Mutations at the interface of a nanobody with a Capnocytophaga alpha/beta hydrolase

A lysine held by aspartates of the binder marks the site examined here, a patch of helices and loops on an alpha/beta hydrolase family protein from Capnocytophaga. The binder is a 124-residue nanobody (VHH). All structures are computed, and every binding outcome is inferred from them without measurement.

Target sequence: MNIKDNLSIYLMPGMAASPKIFERLQFPNNFRVHLLDWITPEKEESLAHYAGRIAVAITEPSPVLLGVSFGGIIVQEIAKQLNDYRKIVLISSVKTQYELPKKMLLARYTNLHKLLPTRTISDLEFWKRFSFSELMTKRIALYEKYIGMRSPAYLDWSIDRIVNWQQKEPLPHTVHIHGDKDPVFPIQYIKNAIVVKNGTHIMIINRYKWFNENLLNILQSN

Starting binder sequence: QVQLVESGGSLVQPGGSLRLSCAASGRTSILKAMGWFRQAPGKEREFVAAIRLKDGEINYADSAKGRFTLSRDNTKNTVYLQMNSLKPDDTAVYYCAADKDVPVDVEYGEFDYWGQGTQVTVSS

In silico complex, binder last:
Amino acid sequence: MNIKDNLSIYLMPGMAASPKIFERLQFPNNFRVHLLDWITPEKEESLAHYAGRIAVAITEPSPVLLGVSFGGIIVQEIAKQLNDYRKIVLISSVKTQYELPKKMLLARYTNLHKLLPTRTISDLEFWKRFSFSELMTKRIALYEKYIGMRSPAYLDWSIDRIVNWQQKEPLPHTVHIHGDKDPVFPIQYIKNAIVVKNGTHIMIINRYKWFNENLLNILQSN
Amino acid sequence: QVQLVESGGSLVQPGGSLRLSCAASGRTSILKAMGWFRQAPGKEREFVAAIRLKDGEINYADSAKGRFTLSRDNTKNTVYLQMNSLKPDDTAVYYCAADKDVPVDVEYGEFDYWGQGTQVTVSS
């Protein structure tokens, strides 16, 4: 890919995250950067149908699709429905069902993930009020601006769709960037990724300088 | 464009005190945050304290609270780390860091400029 080409890139945030997670990323002026966002899922909506509704916003040819965490799964499902795409960039995500941690695979067969108290999890004011330490309260406040859609229905749907996602092979033209300190998708289950030393699950936010220094070169490589 | 020089590191006895200085030079007007990190042998570099230059808000690591005080001298573009009640666990190379932006989470340490470090040794 030639850096001088006009390039359309679509950015999809992770579960419960706002597109503001990308606010510190810097792209060359010849890039057309589009921020995707979560929409409310329909009742029992399949991942493919949901991805198709998001894909309505993708109007430019040969897009680069970039996704963080669950957003990485969404952009892969979008890519399956496009006539073409230039590249898939996954950050803190997975490119096959075999990269999901064993605890998520166990949840798939037992359905125990459906017992998660997503109403309590979604209530930021509850967590602020009932924090067990000053550090936890500080962390919630620090990252609150990056939190987006978090209704219980959305969280239930999202968790179920991640746990039950079944993709056996990586899609063509996929680049995977992953932190070796990611506790959500542990590096031990990840194959063939660009490893960010000490990168966490939220490294797109707190390691944005790494992405500003490296992402353009990654986009240029084949 | 910005250079940071630490000073004040030395050998001290447990319970002792030490004051570190970091002088910034060059295009210091672009800086929005300054702070201290430390790295013990065989360990990862960890956050100690930082100050937001606009309003003077200071953040301390839990290990530093109550024992360490960060301060600044605006006329000299210098920040200080006063370290009291020193313990052998405080033994490390202490690095000054500065940033053109305020990092999203100062504890994870994405700062633009770094000094060469000054050694602090607390004898056992």

Numbering runs sequentially along each chain and follows no antibody scheme. The lysine is target K209, which forms salt bridges with D99 and D112 in the binder's CDR3 loop. In the same loop, E110 pairs with target R207, and D105 and E107 pair with target R139. Binder V104 lies against target R24, Y146 and I205, and binder Y108 against R139 and N206. In the framework, K65 pairs with target E134. Each mutant is made from, and compared with, the parent sequence, meaning the best design up to that point.

(1) As long as V102P+E110D is included, the binder is predicted to outbind the parent sequence by a wide margin. P102 keeps the backbone hydrogen bond that valine makes to target R24. The shorter D110 keeps the salt bridge with target R207 and adds a backbone hydrogen bond to K209. Nearby, binder D101 gains a salt bridge with R24 and a backbone hydrogen bond to Y208, and P103 settles against N206, although V104 leaves I205. Proline may stiffen the loop while aspartate draws it closer, but their contributions cannot be separated. Both mutations are carried forward.

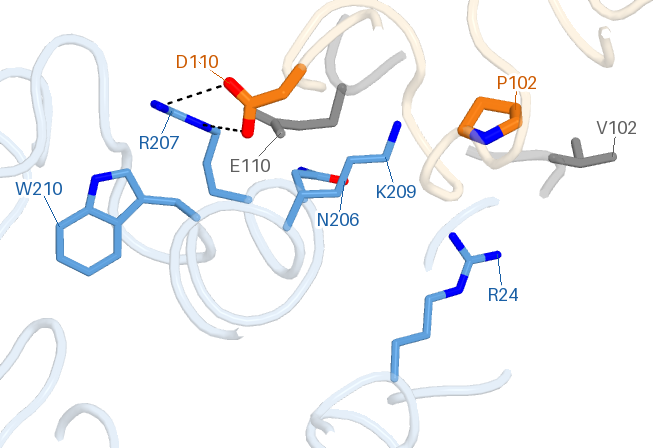
V102P+E110D near target R24, N206, R207 and K209, with old side chains in gray, new ones in orange and target residues in blue. Dashes in these pictures mark polar contacts in a single prediction; the text follows the consensus of the predictions, so the two can differ.

(2) The D110K variant looks, in the prediction, like a far worse binder than the parent sequence. The aspartate lies against target R207 and K209, whereas with lysine the binder cannot be placed reliably. A positive charge beside these basic residues plausibly turns attraction into repulsion. D110 is retained.

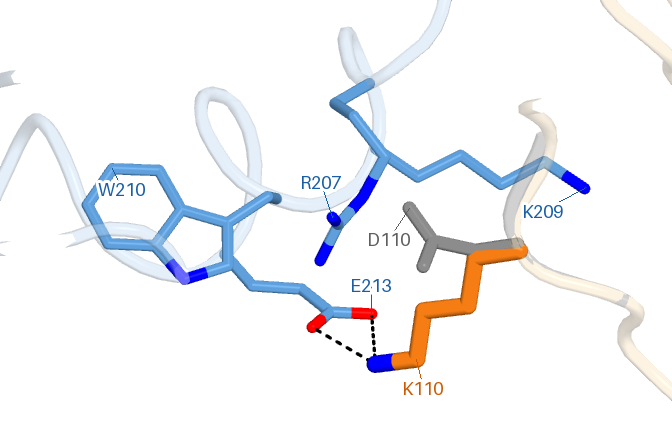
D110K with target R207, K209 and W210.

(3) With D99E+D110Y, the predicted affinity falls sharply. In the parent sequence, D99 pairs with target K209 and D110 with R207, but the mutant yields no dependable model of the complex. Glutamate preserves the charge at greater length, while tyrosine replaces a charge with a bulky ring. Either could upset the pairing, and neither is kept.

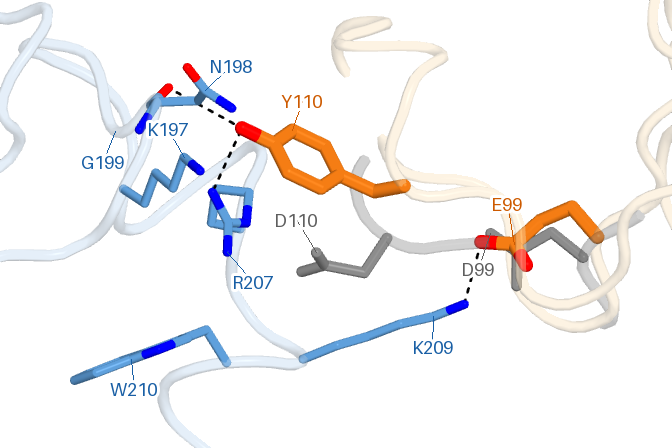
D99E+D110Y with target R207, K209 and W210.

(4) Modeling suggests that, upon G109Y, the binder loses much of its affinity. This CDR3 glycine only grazes target N206. The tyrosine reaches N198 and R207, and binder P103 gains contact with Y208, but the neighboring Y108 loses its hold on T200 and N206. The added ring appears to win its contacts at its neighbor's expense, and glycine stays.

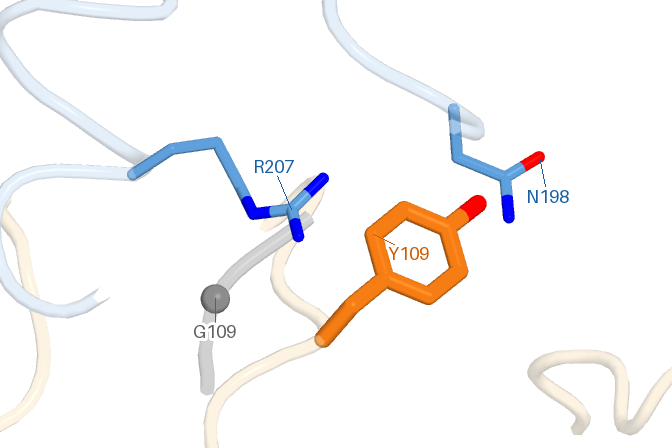
G109Y with target N198 and R207, the old binder laid onto the new pose.

(5) A binder that includes E107P+D110N is expected to fall far short of the parent sequence. The mutations remove the acids that pair with target R139 and R207, and the resulting pose is too uncertain to read. Lost charge and a proline constraint on the backbone are both possible causes. The parent sequence is unchanged.

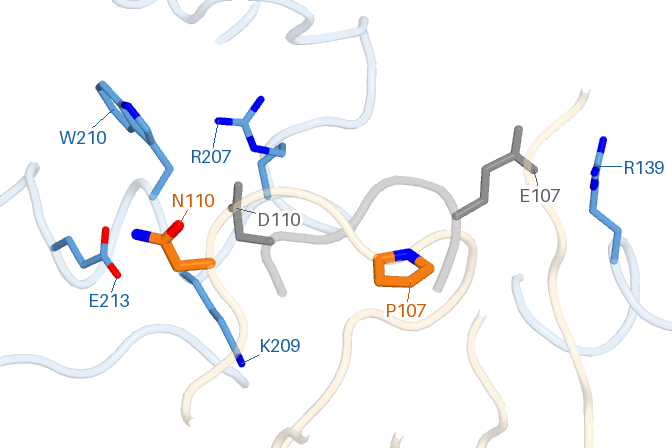
E107P+D110N with target R139, R207 and K209.

(6) The D112Q variant is modeled as a much poorer binder than the parent sequence. D112 forms a salt bridge with target K209, whereas glutamine makes no lasting contact with the target. Binder D101 gains packing against Y208 and a backbone hydrogen bond to K209, apparently without making up the loss. The lysine seems to need an acid here even with D99 present, and D112 stays.

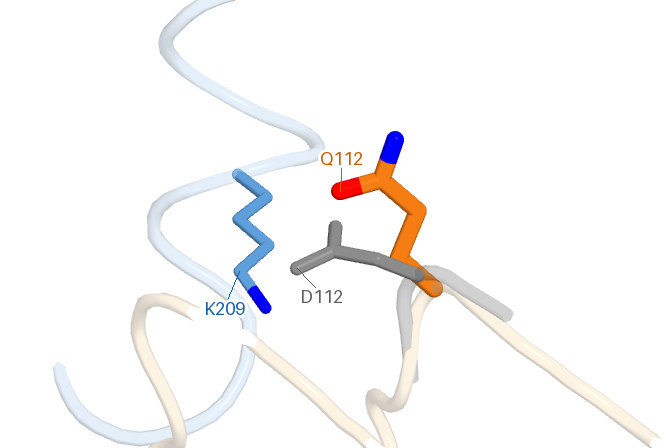
D112Q with target K209.

(7) With D101G+D105L, the computed affinity drops steeply. In the parent sequence, D101 pairs with target R24 and hydrogen-bonds to Y208, while D105 pairs with R139 and hydrogen-bonds to Y143. Neither glycine nor leucine can supply those side-chain interactions, and no trustworthy pose emerges. The loss cannot be assigned to one position, and both aspartates remain.

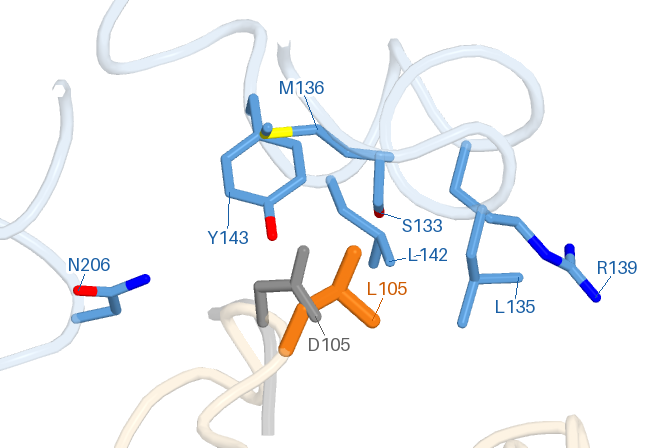
D105L with target L135, R139, L142 and Y143.

(8) Modeling indicates that, upon Y108N, the binder loses affinity. The tyrosine spans target T200 and N206, and the smaller asparagine keeps only N206. Binder E57 gains contact with target L135, and binder N59 a hydrogen bond to R139, but these do not seem to replace the coverage of the ring. The mutation is dropped.

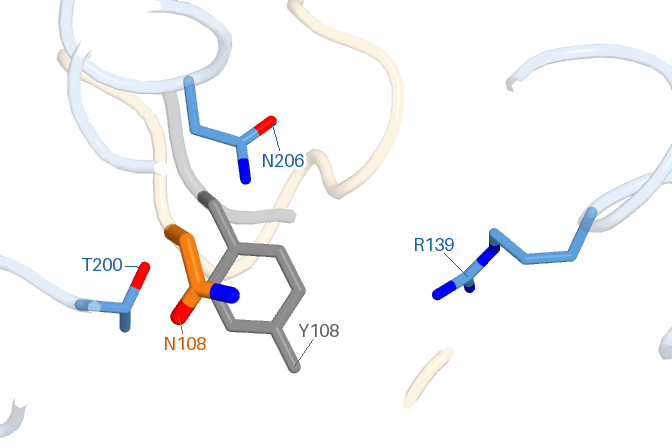
Y108N with target R139, T200 and N206.

(9) As long as E57D is included, the binder is predicted to track the parent sequence closely. E57, in CDR2, only brushes target K138, while aspartate rests against it and forms a salt bridge. The new pair brings no evident benefit, perhaps because a salt bridge at the edge of an interface competes with water. The parent sequence keeps E57.

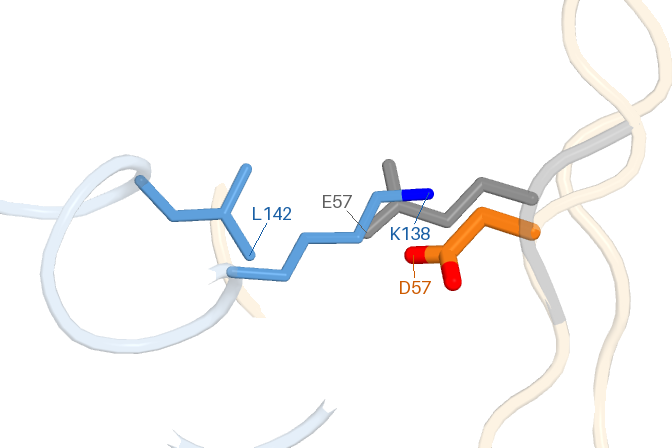
E57D with target K138 and L142.

(10) The Y108V variant appears in the prediction to be a far weaker binder than the parent sequence. Valine touches target N206 and R207 but, like asparagine, gives up T200. A small polar and a small nonpolar replacement both do worse, which suggests that the reach or shape of the tyrosine matters. Y108 is retained.

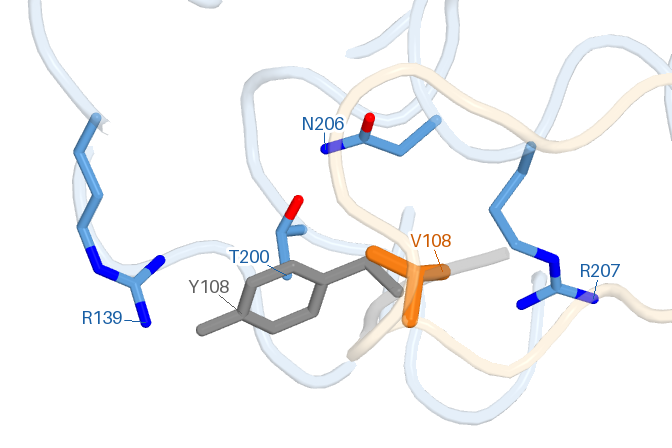
Y108V with target T200, N206 and R207.

(11) With E57R, the predicted affinity rises. The glutamate has only marginal contact with target K138, and the arginine has no persistent target contact at all. The gains lie in CDR3, where P103 now rests against target Y208, D105 against R139 and Y108 against L135. The effect may be indirect, as the contacts at position 57 do not explain it. E57R joins the parent sequence.

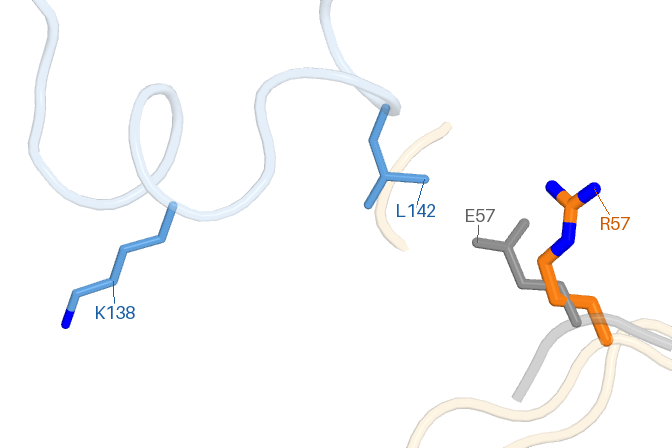
E57R with target K138 and L142.

(12) Modeling suggests that, upon G109E, the binder suffers a large loss of affinity. Where glycine skims target N206, glutamate lies against N198 and hydrogen-bonds to it, forming no salt bridge. Elsewhere, target L142 trades binder D105 for V104, binder N59 meets R139, and framework K65 comes close to the like-charged target K138. As with tyrosine, a side chain here seems to shift the binder unfavorably. G109 stays.

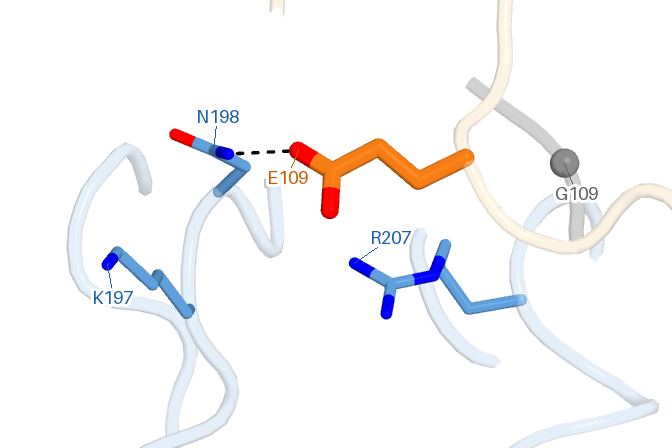
G109E with target K197, N198 and R207, the old binder laid onto the new pose.

(13) A binder carrying E107F+G109L is expected to underperform the parent sequence severely. Phenylalanine gives up the salt bridge with target R139 and makes only glancing contact with R139 and N206. Leucine reaches N198, as the other replacements for G109 do. Binder D105 loses L142 and its backbone hydrogen bond to N206, and Y108 loses L135, while V104 gains L142 and D110 gains packing against K209. Either mutation could be responsible, and both are discarded.

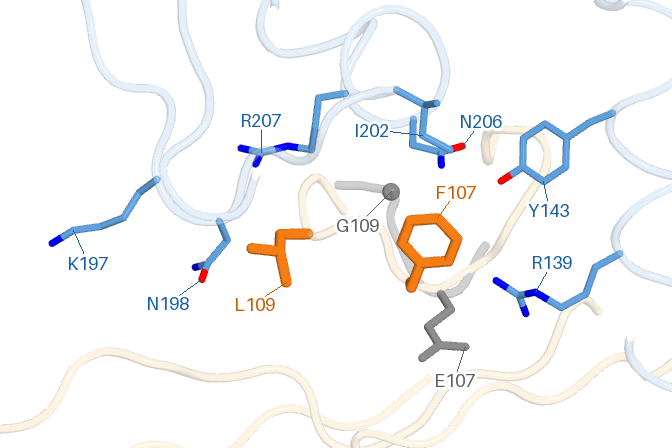
E107F+G109L with target R139, N198, N206 and R207.

(14) The D105N variant looks like a much worse binder than the parent sequence in the models. Asparagine still sits against target L142 and Y143 and keeps the hydrogen bond to Y143. It loses the salt bridge and packing with R139 and the backbone hydrogen bond to N206, and binder Y108 leaves L135. Because the two side chains are nearly the same shape, the charge is the likely difference. D105 is retained.

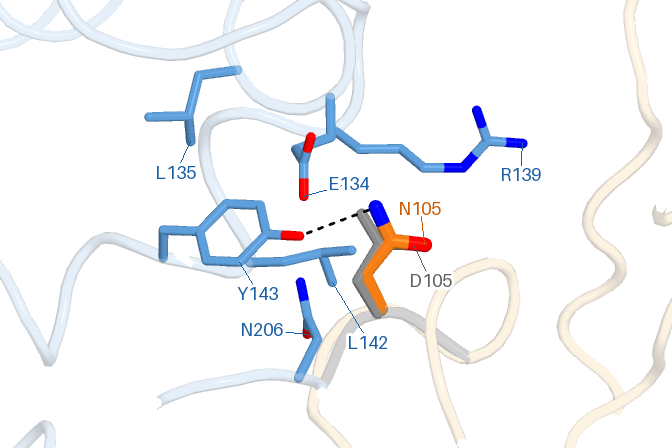
D105N with target R139, L142, Y143 and N206.

(15) With P102L+Y108F, the computed affinity falls a long way. L102 keeps the backbone hydrogen bond to target R24, but adjacent D101 loses its salt bridge with R24 and its hydrogen bonds to Y208, while V104 regains I205. F108 keeps N206 but loses L135 and T200. The proline may position D101, and the tyrosine hydroxyl may help seat the ring, but this mutant isolates neither effect. Neither mutation is kept.

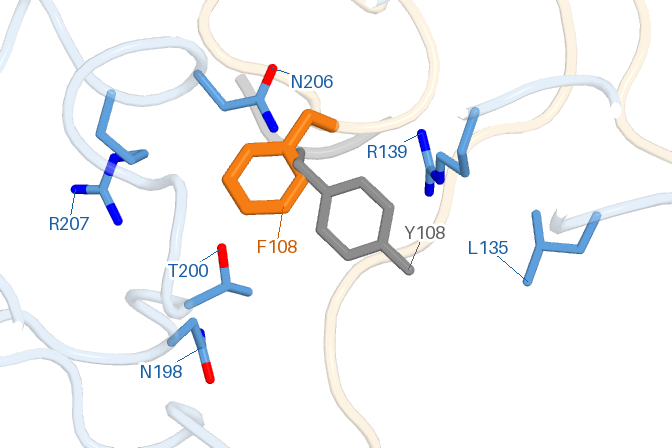
Y108F with target L135, T200 and N206.

(16) Modeling indicates that, upon D110N alone, the binder loses a great deal of affinity. Asparagine lies against target R207 and K209 and preserves the backbone hydrogen bond to K209, but the salt bridge with R207 becomes a hydrogen bond. Together with the lysine and tyrosine mutants, this points to a need for negative charge at this position. D110 stays.

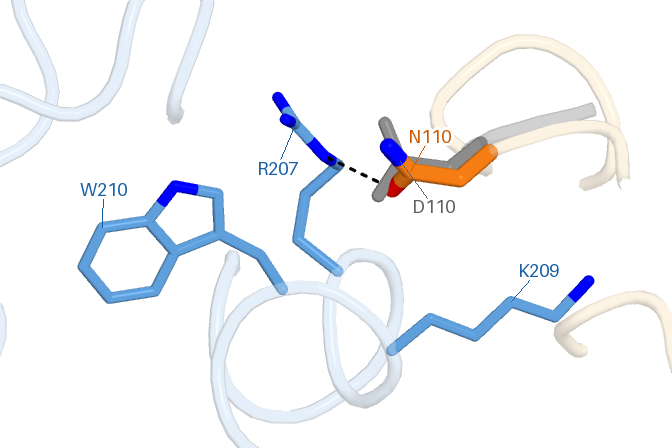
D110N with target R207, K209 and W210.

The best design overall is mutant 11, which carries E57R+V102P+E110D. It is predicted to bind far better than the starting design, and its interface is modeled with confidence.

Final binder sequence: QVQLVESGGSLVQPGGSLRLSCAASGRTSILKAMGWFRQAPGKEREFVAAIRLKDGRINYADSAKGRFTLSRDNTKNTVYLQMNSLKPDDTAVYYCAADKDPPVDVEYGDFDYWGQGTQVTVSS

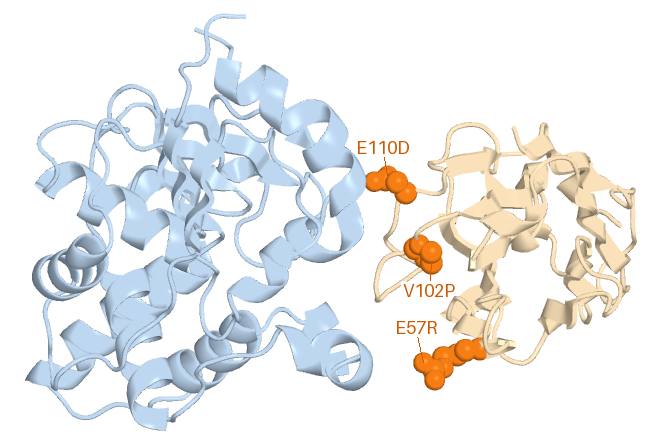
The final complex, with the target in pale blue, the binder in pale orange and side chains that differ from the start as orange spheres.

For this target, the predictions favor an acidic CDR3 that meets the basic residues R24, R139, R207 and K209. The clearest cases are binder D105 at R139, D110 at R207 and D112 at K209, where a neutral amide alone causes a large predicted loss. D99 at K209, D101 at R24 and E107 at R139 also form salt bridges, but are changed only alongside other mutations. Framework E44 pairs with target K181 in the final model and is untested.

Between the charges, the models favor a tyrosine at binder position 108, spanning target L135, T200 and N206, and a glycine at 109. P103 and V104 supply compact nonpolar contacts, against N206 and Y208 and against Y143 and Y146, respectively. Proline at 102 is favored in combination with D110, and arginine at 57 is favored for reasons that remain unclear. The changes to avoid are neutralizing or reversing the CDR3 acids, shrinking Y108, and adding a side chain at 109, even one that makes new contacts.